# Reading an Interface by Mutation: A Nanobody Against a DUF1904 Family Protein

The target is a DUF1904 family protein from Lacrimispora sp.; DUF marks a domain of unknown function. The binder is a nanobody, a single antibody domain that grips mainly through three loops, CDR1 to CDR3, carried on a framework. The structures and binding effects described here are plausible, but they are computed predictions, not measurements.

Target sequence: MPRLVFKNIEKEDVKKFSLERVEELSRIIGCPQDWITFEYMENTVFNGGIDITKQSLYVEISWFKREQEIQDRLAAEIHSALDKQFGGAREITIIFYELEKENYYENGEHY

Starting binder sequence: QVQLQESGGGLVQAGGSLRLSCAASGSLSGYPVTGWYRQAPGKQREFVAISYEEYIEYAGSVKGRFTISRDNAKNTVYLQMNSLEPEDTAVYYCNVNNRPDEYWGQGTQVTVSA

This is the structural model for those sequences.
Amino acid sequence: MPRLVFKNIEKEDVKKFSLERVEELSRIIGCPQDWITFEYMENTVFNGGIDITKQSLYVEISWFKREQEIQDRLAAEIHSALDKQFGGAREITIIFYELEKENYYENGEHY
Amino acid sequence: QVQLQESGGGLVQAGGSLRLSCAASGSLSGYPVTGWYRQAPGKQREFVAISYEEYIEYAGSVKGRFTISRDNAKNTVYLQMNSLEPEDTAVYYCNVNNRPDEYWGQGTQVTVSA
Repeated sequence: MPRLVFKNIEKEDVKKFSLERVEELSRIIGCPQDWITFEYMENTVFNGGIDITKQSLYVEISWFKREQEIQDRLAAEIHSALDKQFGGAREITIIFYELEKENYYENGEHY
Repeated sequence: QVQLQESGGGLVQAGGSLRLSCAASGSLSGYPVTGWYRQAPGKQREFVAISYEEYIEYAGSVKGRFTISRDNAKNTVYLQMNSLEPEDTAVYYCNVNNRPDEYWGQGTQVTVSA
């Protein structure tokens, strides 16, 4: 249910992150581990014609929003874990997108 | 909307047991995830237990001492707490959720004296 999309990071690093972090993320969010998905997305980023893909790391999270305190804790845990995984060498941006029940269809029906 | 009310807290001596109940104002059939959390003074709310179908997980500090369960016929969630320690002193909150919605109880105080 929380859908995490990782951009500008290697597929194997996303797999590693998912294995190492799913338990703690599950505890912060208050959901079963198998509701959290970790998606790898190949991406290229330009700044004024310069390829800056390797300089930036994006985590985009689509979820049914919880309390702001929970969102802040989730962002902090993801940042801390990725920062440690890459030795502080990456600029990490985390963006949350709030899902609306009527816009989320599963098996042909929305919530 | 579901309203949750915890009960069963109180003062107990170390080594003792308490059973917390969390009564729902309506059916729990639409909320497959149930959980217990606790908050000690000056600390953040922390995870205690979660249950979803056959999946059950406990915080390491309570594993083997606490048991989460639910009774759908009575619309009630339970936390059996055995071998209580002073470090278990906190306000305990029950939580039920499905993917889009979550509901919290008001909390019940558990105090474990040495």

Residues are numbered sequentially along each chain, so the binder's numbers do not follow an antibody scheme.

The target's site combines helix residues (among them E23, R27, Q33, W35, E69, R73 and K101) with loop residues (among them M1, G30, C31, P32, F64, R66, E67 and Y111). It offers greasy and aromatic surface at P32 and W35, several positive charges, and a few acids. In the starting model, binder V33 (CDR1) and Y52 (CDR2) lie against P32 and W35, E57 (CDR2) pairs with R27, and CDR3 reaches toward R66, K101 and Y111.

Each mutant below is compared with the reference, meaning the best design so far. The first reference is the starting binder.

## 1. E57D

Problem: Position 57 is in CDR2. Can you tell me, please, whether binding to the target gets worse or better with the E57D mutant?

Solution: Better, most likely; the predicted gain is plain. E57 forms a salt bridge with target R27 while sitting near the like charge of target E23, and D57 does the same. The mutation shortens the side chain but keeps its negative charge. Elsewhere, the backbone of binder N98 gains an H-bond to target R66, which may contribute. The contacts at position 57 itself do not explain the improvement. E57D joins the reference.

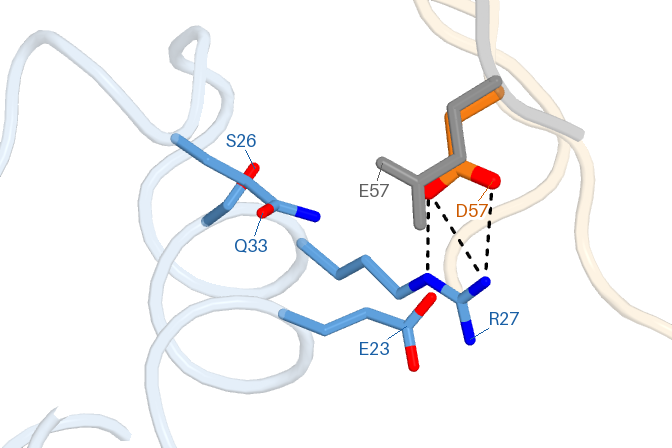
Close-up of E57D with the old side chain in gray, the new one in orange, and target residues E23, S26, R27 and Q33 in blue. Only one of the repeated predictions is pictured each time, with dashes for its possible hydrogen bonds; the description keeps to bonds found in a majority of the models.

## 2. R99P

Problem: Position 99 is in CDR3. Is this binder improved by R99P?

Solution: It appears not; binding is predicted to worsen. R99 lies against target W35 and Y111 and forms a salt bridge with target E106. P99 still touches W35 and now meets F64, but a neutral proline cannot replace the salt bridge. Binder V33 also loses P32, P100 loses Y111, and the N98 backbone loses its H-bond to R66. The likely reason is the lost charge pairing together with this wider loosening. The reference keeps R99.

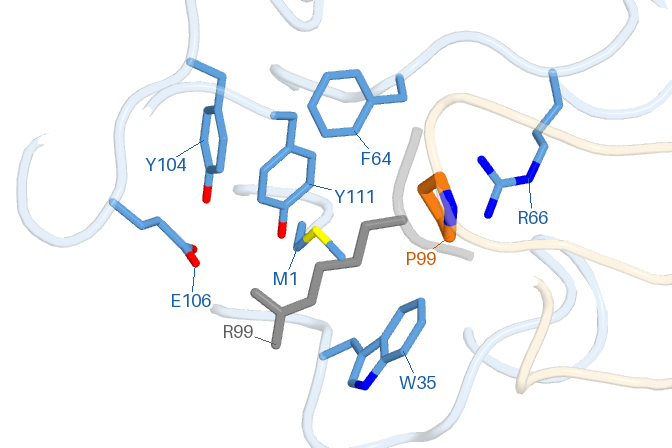
Close-up of R99P with target residues M1, W35, F64, R66, Y104, E106 and Y111.

## 3. Y52A

Problem: Position 52 is in CDR2. Characterise the effect of Y52A on binding to the target.

Solution: Unfavourable: predicted binding suffers. Y52 rests its aromatic ring against target P32 and W35. A52 is much smaller and keeps only the contact with P32, while the N98 backbone H-bond to R66 disappears as well. The simplest inference is that alanine offers too little surface to cover W35. The reference keeps Y52.

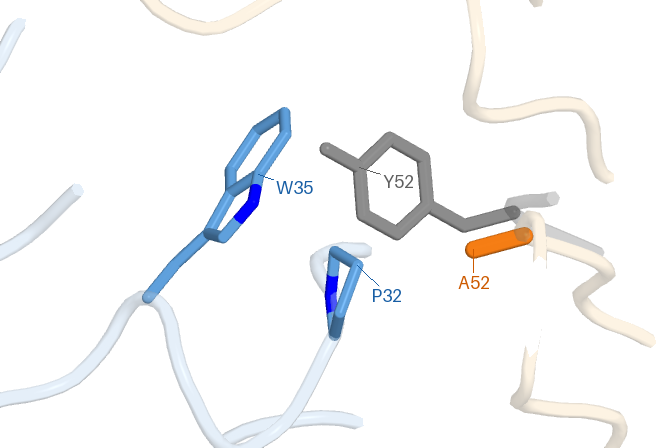
Close-up of Y52A with target residues P32 and W35.

## 4. Y52E/N97Q

Problem: This mutant changes CDR2 at position 52 and CDR3 at position 97. Choose one label for Y52E/N97Q: beneficial, detrimental, or neutral.

Solution: Detrimental, and by a large predicted margin. Y52 covers P32 and W35; E52 touches only P32 and brings its negative charge near target D34. At the other position, the N97 side chain H-bonds to the backbone of G30. Q97 keeps that bond and adds contact with W35. Binder Q44 gains an H-bond to E69, yet I50 loses G30 and the N98 backbone loses R66. Like charges near D34 are a probable cost, but the two mutations come together, so neither can be assigned the blame. The reference is unchanged.

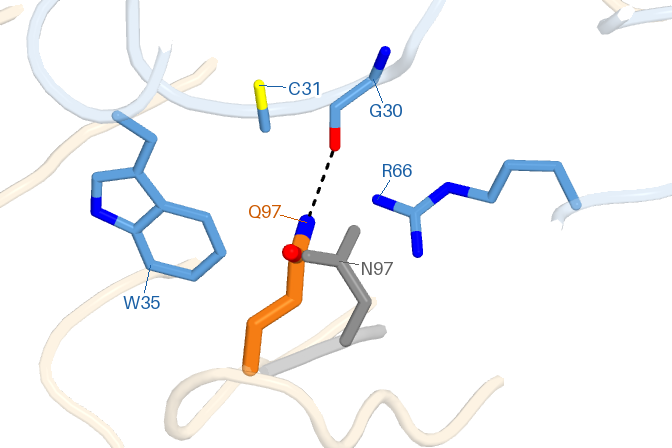
Close-up of N97Q with target residues G30, C31, W35 and R66.

## 5. P100V

Problem: Position 100 is in CDR3. Would you expect P100V to help this binder engage the target?

Solution: Yes, it should help, with a plain predicted improvement. P100 lies against target F64, K101 and Y111, and V100 touches the same three residues. Both side chains are nonpolar, so the character of the contact is preserved. The recorded difference lies nearby: the side chain of binder N97 gains an H-bond to target R66. That may be part of the benefit, although the direct contacts of position 100 do not account for it. P100V is carried forward, and the reference now holds E57D and P100V.

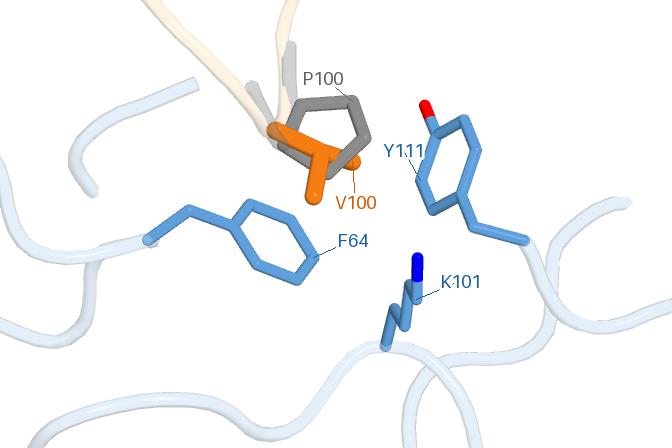
Close-up of P100V with target residues F64, K101 and Y111.

## 6. N98Y

Problem: Position 98 is in CDR3, beside N97. Which better describes the N98Y mutant: a stronger binder than the reference, or a weaker one?

Solution: A weaker one, according to the prediction. N98 contributes through its backbone, which H-bonds to R66. Y98 gives up that bond and lays its ring on W35. Binder R99 shifts too, leaving W35 for F64 and making its own backbone H-bond to R66. Meanwhile V33 loses P32 and Y55 loses its H-bond to Q33. A plausible reading is that the bulky ring gains W35 at its neighbours' expense. The reference keeps N98.

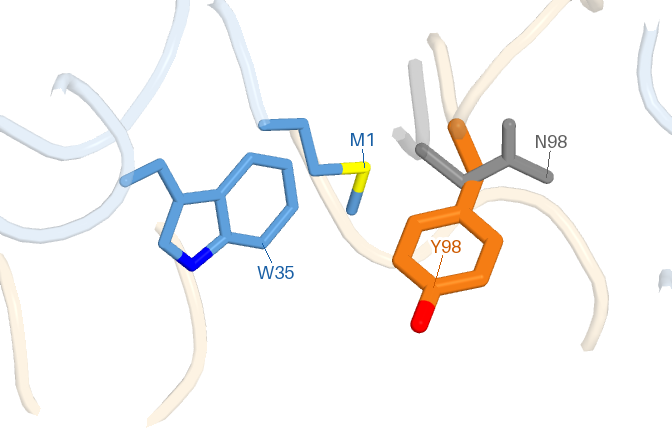
Close-up of N98Y with target residues M1 and W35.

## 7. V33I

Problem: Position 33 is in CDR1. Can you tell me, please, whether binding to the target gets worse or better with the V33I mutant?

Solution: Worse, most likely. V33 lies against target P32 and W35, and I33 touches the same pair. Binder R99 even gains an H-bond to Y111. The listed contacts therefore do not explain the predicted loss. Isoleucine is slightly larger than valine, so a tight fit is possible, but that remains a guess. The reference keeps V33.

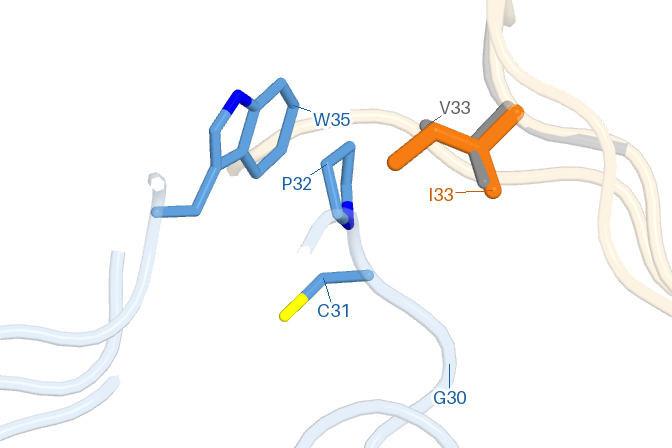
Close-up of V33I with target residues G30, C31, P32 and W35.

## 8. D57H

Problem: This mutation returns to position 57 in CDR2, now an aspartate. Is this binder improved by D57H?

Solution: It appears not; binding is predicted to worsen greatly. D57 forms a salt bridge with R27 despite the nearby E23. H57 touches and H-bonds to both target residues, so it has more listed contacts, not fewer. What it lacks is the negative charge that pairs with R27, and that is the likely problem. Two bonds to R27 also vanish nearby: one from the Y37 side chain to the R27 backbone, and one from the Y58 backbone. The reference keeps D57.

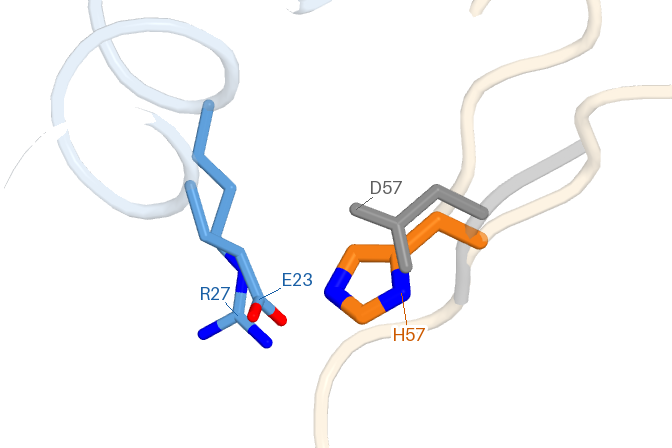
Close-up of D57H with target residues E23 and R27.

## 9. D57G

Problem: The same CDR2 position now loses its side chain altogether. Characterise the effect of D57G on binding to the target.

Solution: Unfavourable: predicted binding suffers badly. The salt bridge between D57 and R27 goes, and G57 makes no lasting contact with the target. Binder Y55 also loses both P32 and its H-bond to Q33. A new salt bridge between binder R45 and target E69 does not rescue the prediction. Glycine has no charge to offer R27, which is the probable cause. The reference keeps D57.

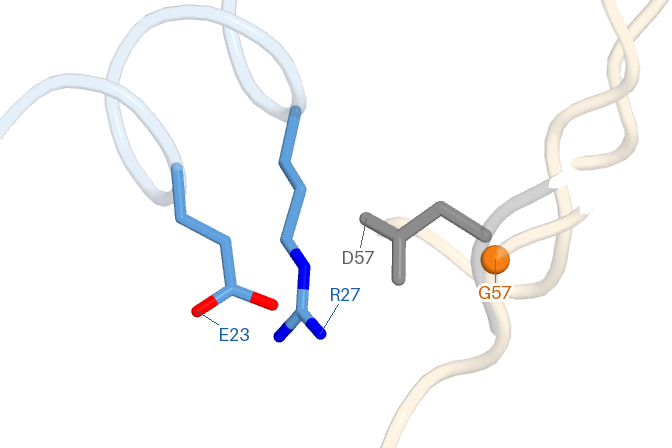
Close-up of D57G with target residues E23 and R27.

## 10. Y58Q/N98L

Problem: This mutant pairs position 58 in CDR2 with position 98 in CDR3. Choose one label for Y58Q/N98L: beneficial, detrimental, or neutral.

Solution: Detrimental, with a large predicted loss. Position 58 H-bonds to R27 through its backbone, and Q58 retains that bond. N98 likewise uses its backbone to reach R66, but L98 has only slight contact with W35 and R66. Binder Y52 loses W35 and Y55 loses P32, while R99 gains an H-bond to Y111. The weakened aromatic contacts fit the result, though the pair cannot show which mutation does the damage. The reference is unchanged.

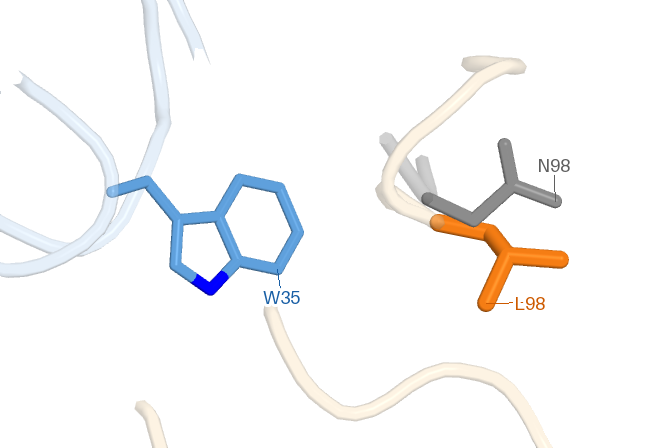
Close-up of N98L with target residue W35.

## 11. N97Y

Problem: Position 97 is in CDR3 and here changes alone. Would you expect N97Y to help this binder engage the target?

Solution: No, it should hinder engagement, and the predicted drop is large. The N97 side chain H-bonds to the backbone of G30 and to R66, and also lies against R66. For Y97 the model gives no placement reliable enough to compare contacts. A tyrosine is far bulkier than asparagine, so it may not fit this small polar slot, but the contacts cannot confirm that. The reference keeps N97.

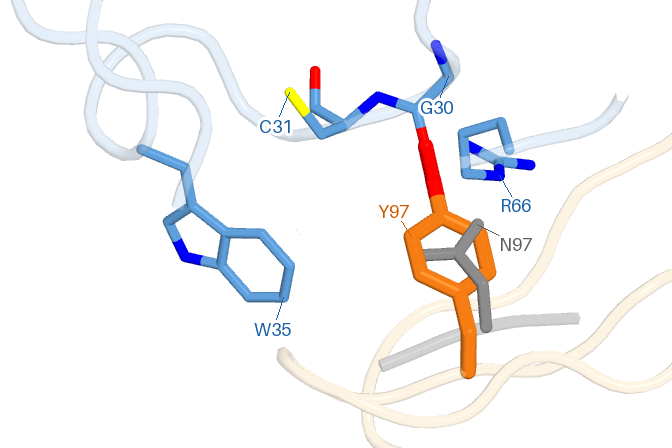
Close-up of N97Y with target residues G30, C31, W35 and R66.

## 12. I50V/Y52F

Problem: Both mutations are in CDR2. Which better describes the I50V/Y52F mutant: a stronger binder than the reference, or a weaker one?

Solution: A weaker one, by prediction. I50 lies against G30 and C31; the smaller V50 makes only marginal contact with G30. F52 keeps its ring on P32 and W35, just as Y52 does, but lacks the hydroxyl. Y37 gains an H-bond to the G30 backbone, while Y55 loses its H-bond to Q33. Reduced cover from V50 is a reasonable suspect, yet the two mutations are not separated. The reference keeps I50 and Y52.

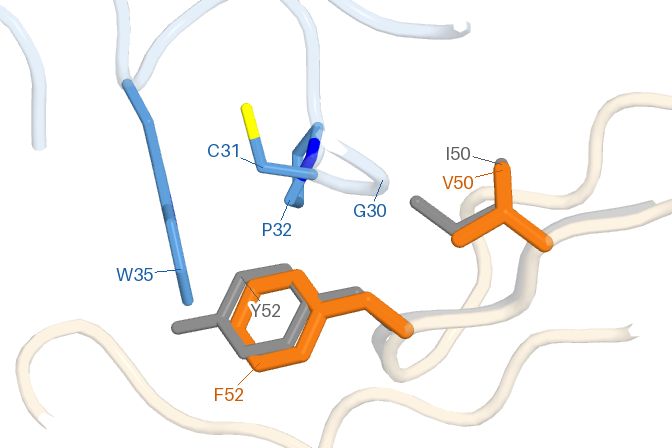
Close-up of I50V/Y52F with target residues G30, C31, P32 and W35.

## 13. D57L

Problem: Position 57 now receives a greasy side chain. Can you tell me, please, whether binding to the target gets worse or better with the D57L mutant?

Solution: Worse, most likely, and by a wide margin. The salt bridge to R27 is lost, and L57 sits against E23 instead. The Y58 backbone H-bond to R27 goes too. Leucine is uncharged and nonpolar, so it probably suits a place between charged residues poorly. The reference keeps D57.

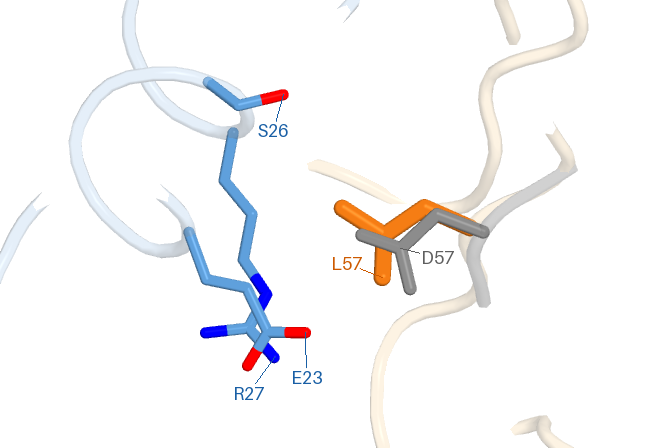
Close-up of D57L with target residues E23, S26 and R27.

## 14. R99P/E102D

Problem: Both mutations are in CDR3. Is this binder improved by R99P/E102D?

Solution: It appears so, with a plain predicted gain. R99 in this reference touches only W35, and P99 keeps that contact. E102 contacts R66, forms a salt bridge with it, and H-bonds to the E67 backbone; D102 keeps only the contact with R66. Elsewhere, R45 gains a salt bridge with E69, which may help offset those losses. R99P alone is predicted to hurt in the earlier background, but V100 and D102 are both new here, so the reason for the change stays open. The reference now holds E57D, P100V, R99P and E102D.

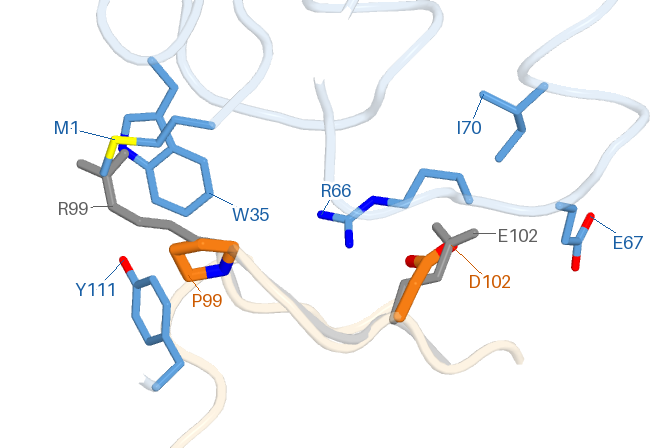
Close-up of R99P/E102D with target residues M1, W35, R66, E67, I70 and Y111.

## 15. N98V

Problem: Position 98 in CDR3 changes alone again. Characterise the effect of N98V on binding to the target.

Solution: Unfavourable: predicted binding suffers severely. V98 keeps the backbone H-bond to R66, so that bond cannot explain the loss. D102 even gains a salt bridge with R66, and Q44 gains contact with R73. Against this, Y52 loses W35 and Y55 loses P32. The nonpolar side chain may unsettle the loop and so disturb these aromatic contacts, though this is only an inference. The reference keeps N98.

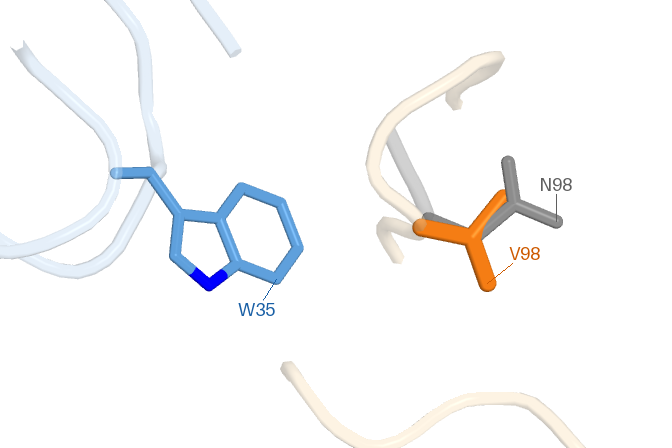
Close-up of N98V with target residue W35.

## 16. V33R

Problem: Position 33 in CDR1 receives a long, charged side chain. Choose one label for V33R: beneficial, detrimental, or neutral.

Solution: Detrimental, with a large predicted penalty. V33 covers P32 and W35. R33 keeps P32, loses W35, and adds contact with G30 and an H-bond to its backbone. Y55 loses P32, and both N97 and the N98 backbone lose their H-bonds to R66. A large positive side chain is probably a poor match for this greasy patch. The reference keeps V33.

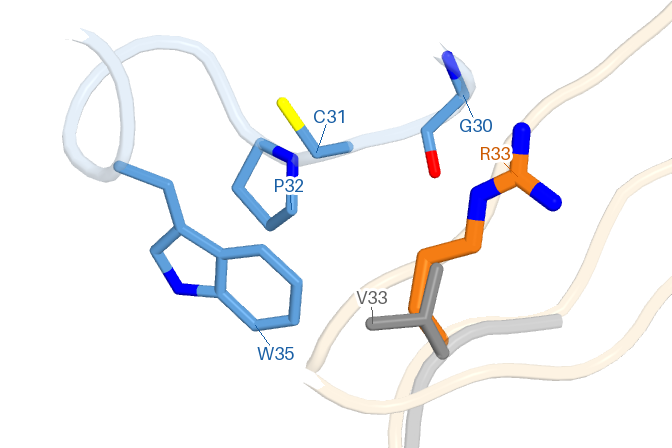
Close-up of V33R with target residues G30, C31, P32 and W35.

## 17. D57F

Problem: Position 57 in CDR2 now receives an aromatic ring. Would you expect D57F to help this binder engage the target?

Solution: No, it should hinder engagement, with a large predicted loss. D57's salt bridge with R27 disappears, and F57 finds no lasting contact in its place. Y55 loses P32, and the Y58 backbone loses its H-bond to R27. New contacts from Q44 to R73 and from W104 to I70 do not compensate. Again the missing negative charge is the likely cause. The reference keeps D57.

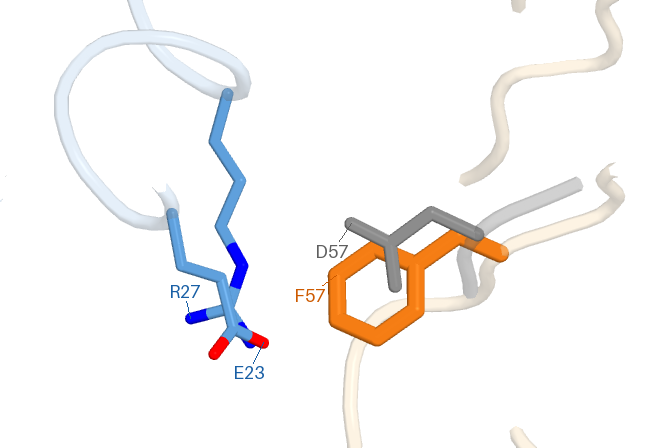
Close-up of D57F with target residues E23 and R27.

## 18. N97D/D102Y

Problem: Both mutations are in CDR3. Which better describes the N97D/D102Y mutant: a stronger binder than the reference, or a weaker one?

Solution: A weaker one, and far weaker by prediction. N97 H-bonds to the G30 backbone and to R66. D97 swaps these for a salt bridge with R66, giving up G30. Y102 still touches R66, as D102 does. R45 loses its salt bridge with E69, and the N98 backbone loses R66. The lost hold on G30 may matter, but the joint change leaves each mutation's share unknown. The reference is unchanged.

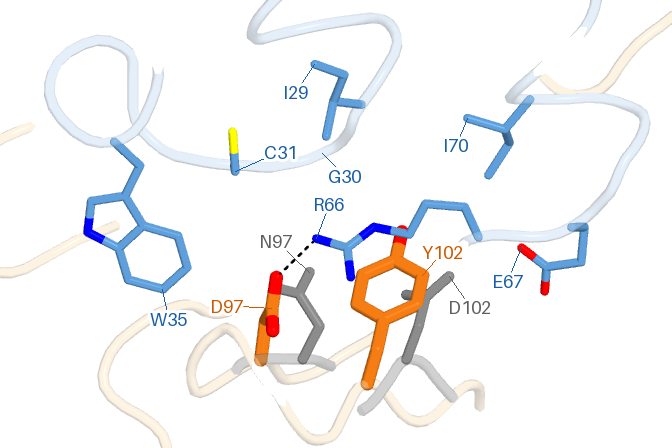
Close-up of N97D/D102Y with target residues I29, G30, C31, W35, R66, E67 and I70.

## The best design

The best predicted design carries E57D, P100V, R99P and E102D, and is predicted to bind far better than the starting binder.

Final binder sequence: QVQLQESGGGLVQAGGSLRLSCAASGSLSGYPVTGWYRQAPGKQREFVAISYEEYIDYAGSVKGRFTISRDNAKNTVYLQMNSLEPEDTAVYYCNVNNPVDDYWGQGTQVTVSA

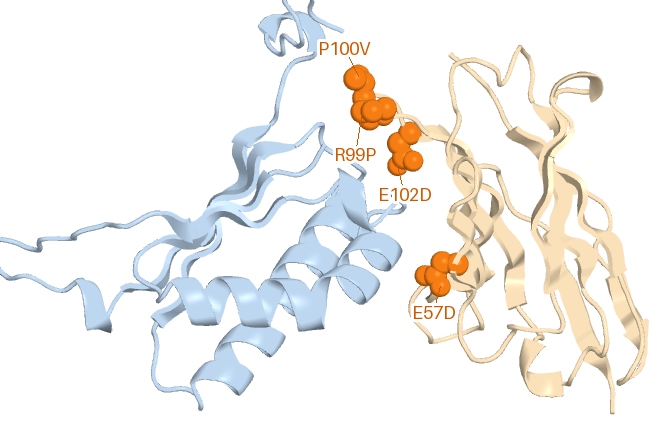
The whole final complex, with the target in pale blue, the binder in pale orange, and the side chains that differ from the start as orange spheres.

## What this target wants from a binder

The clearest lesson is at position 57. Facing R27, the predictions favor a negative charge, and aspartate over glutamate. Histidine, glycine, leucine and phenylalanine all fare far worse, even though histidine makes H-bonds there.

Against P32 and W35, the predictions favor valine at 33 and tyrosine at 52. Isoleucine at 33 is worse and arginine much worse. Alanine at 52 is worse; glutamate and phenylalanine also sit in losing mutants, but each has a partner mutation. Isoleucine at 50 covers G30 and C31, and its only test, as valine, is likewise paired.

In CDR3, the predictions favor a small polar asparagine at 97, reaching the G30 backbone and R66. Tyrosine alone is strongly disfavored there, while glutamine and aspartate are tested only in pairs. Asparagine also suits 98: tyrosine and valine each lose alone, and keeping the backbone H-bond to R66 is not enough. Valine at 100 suits the nonpolar contact with F64 and Y111, beside K101. Proline at 99 and aspartate at 102 are favored together, but their separate worth is unsettled.

The broad advice is to keep the acid facing R27, keep snug nonpolar and aromatic cover over P32 and W35, and avoid bulk or charge that disturbs them. Counting contacts is not enough, since several losing mutants gain new ones.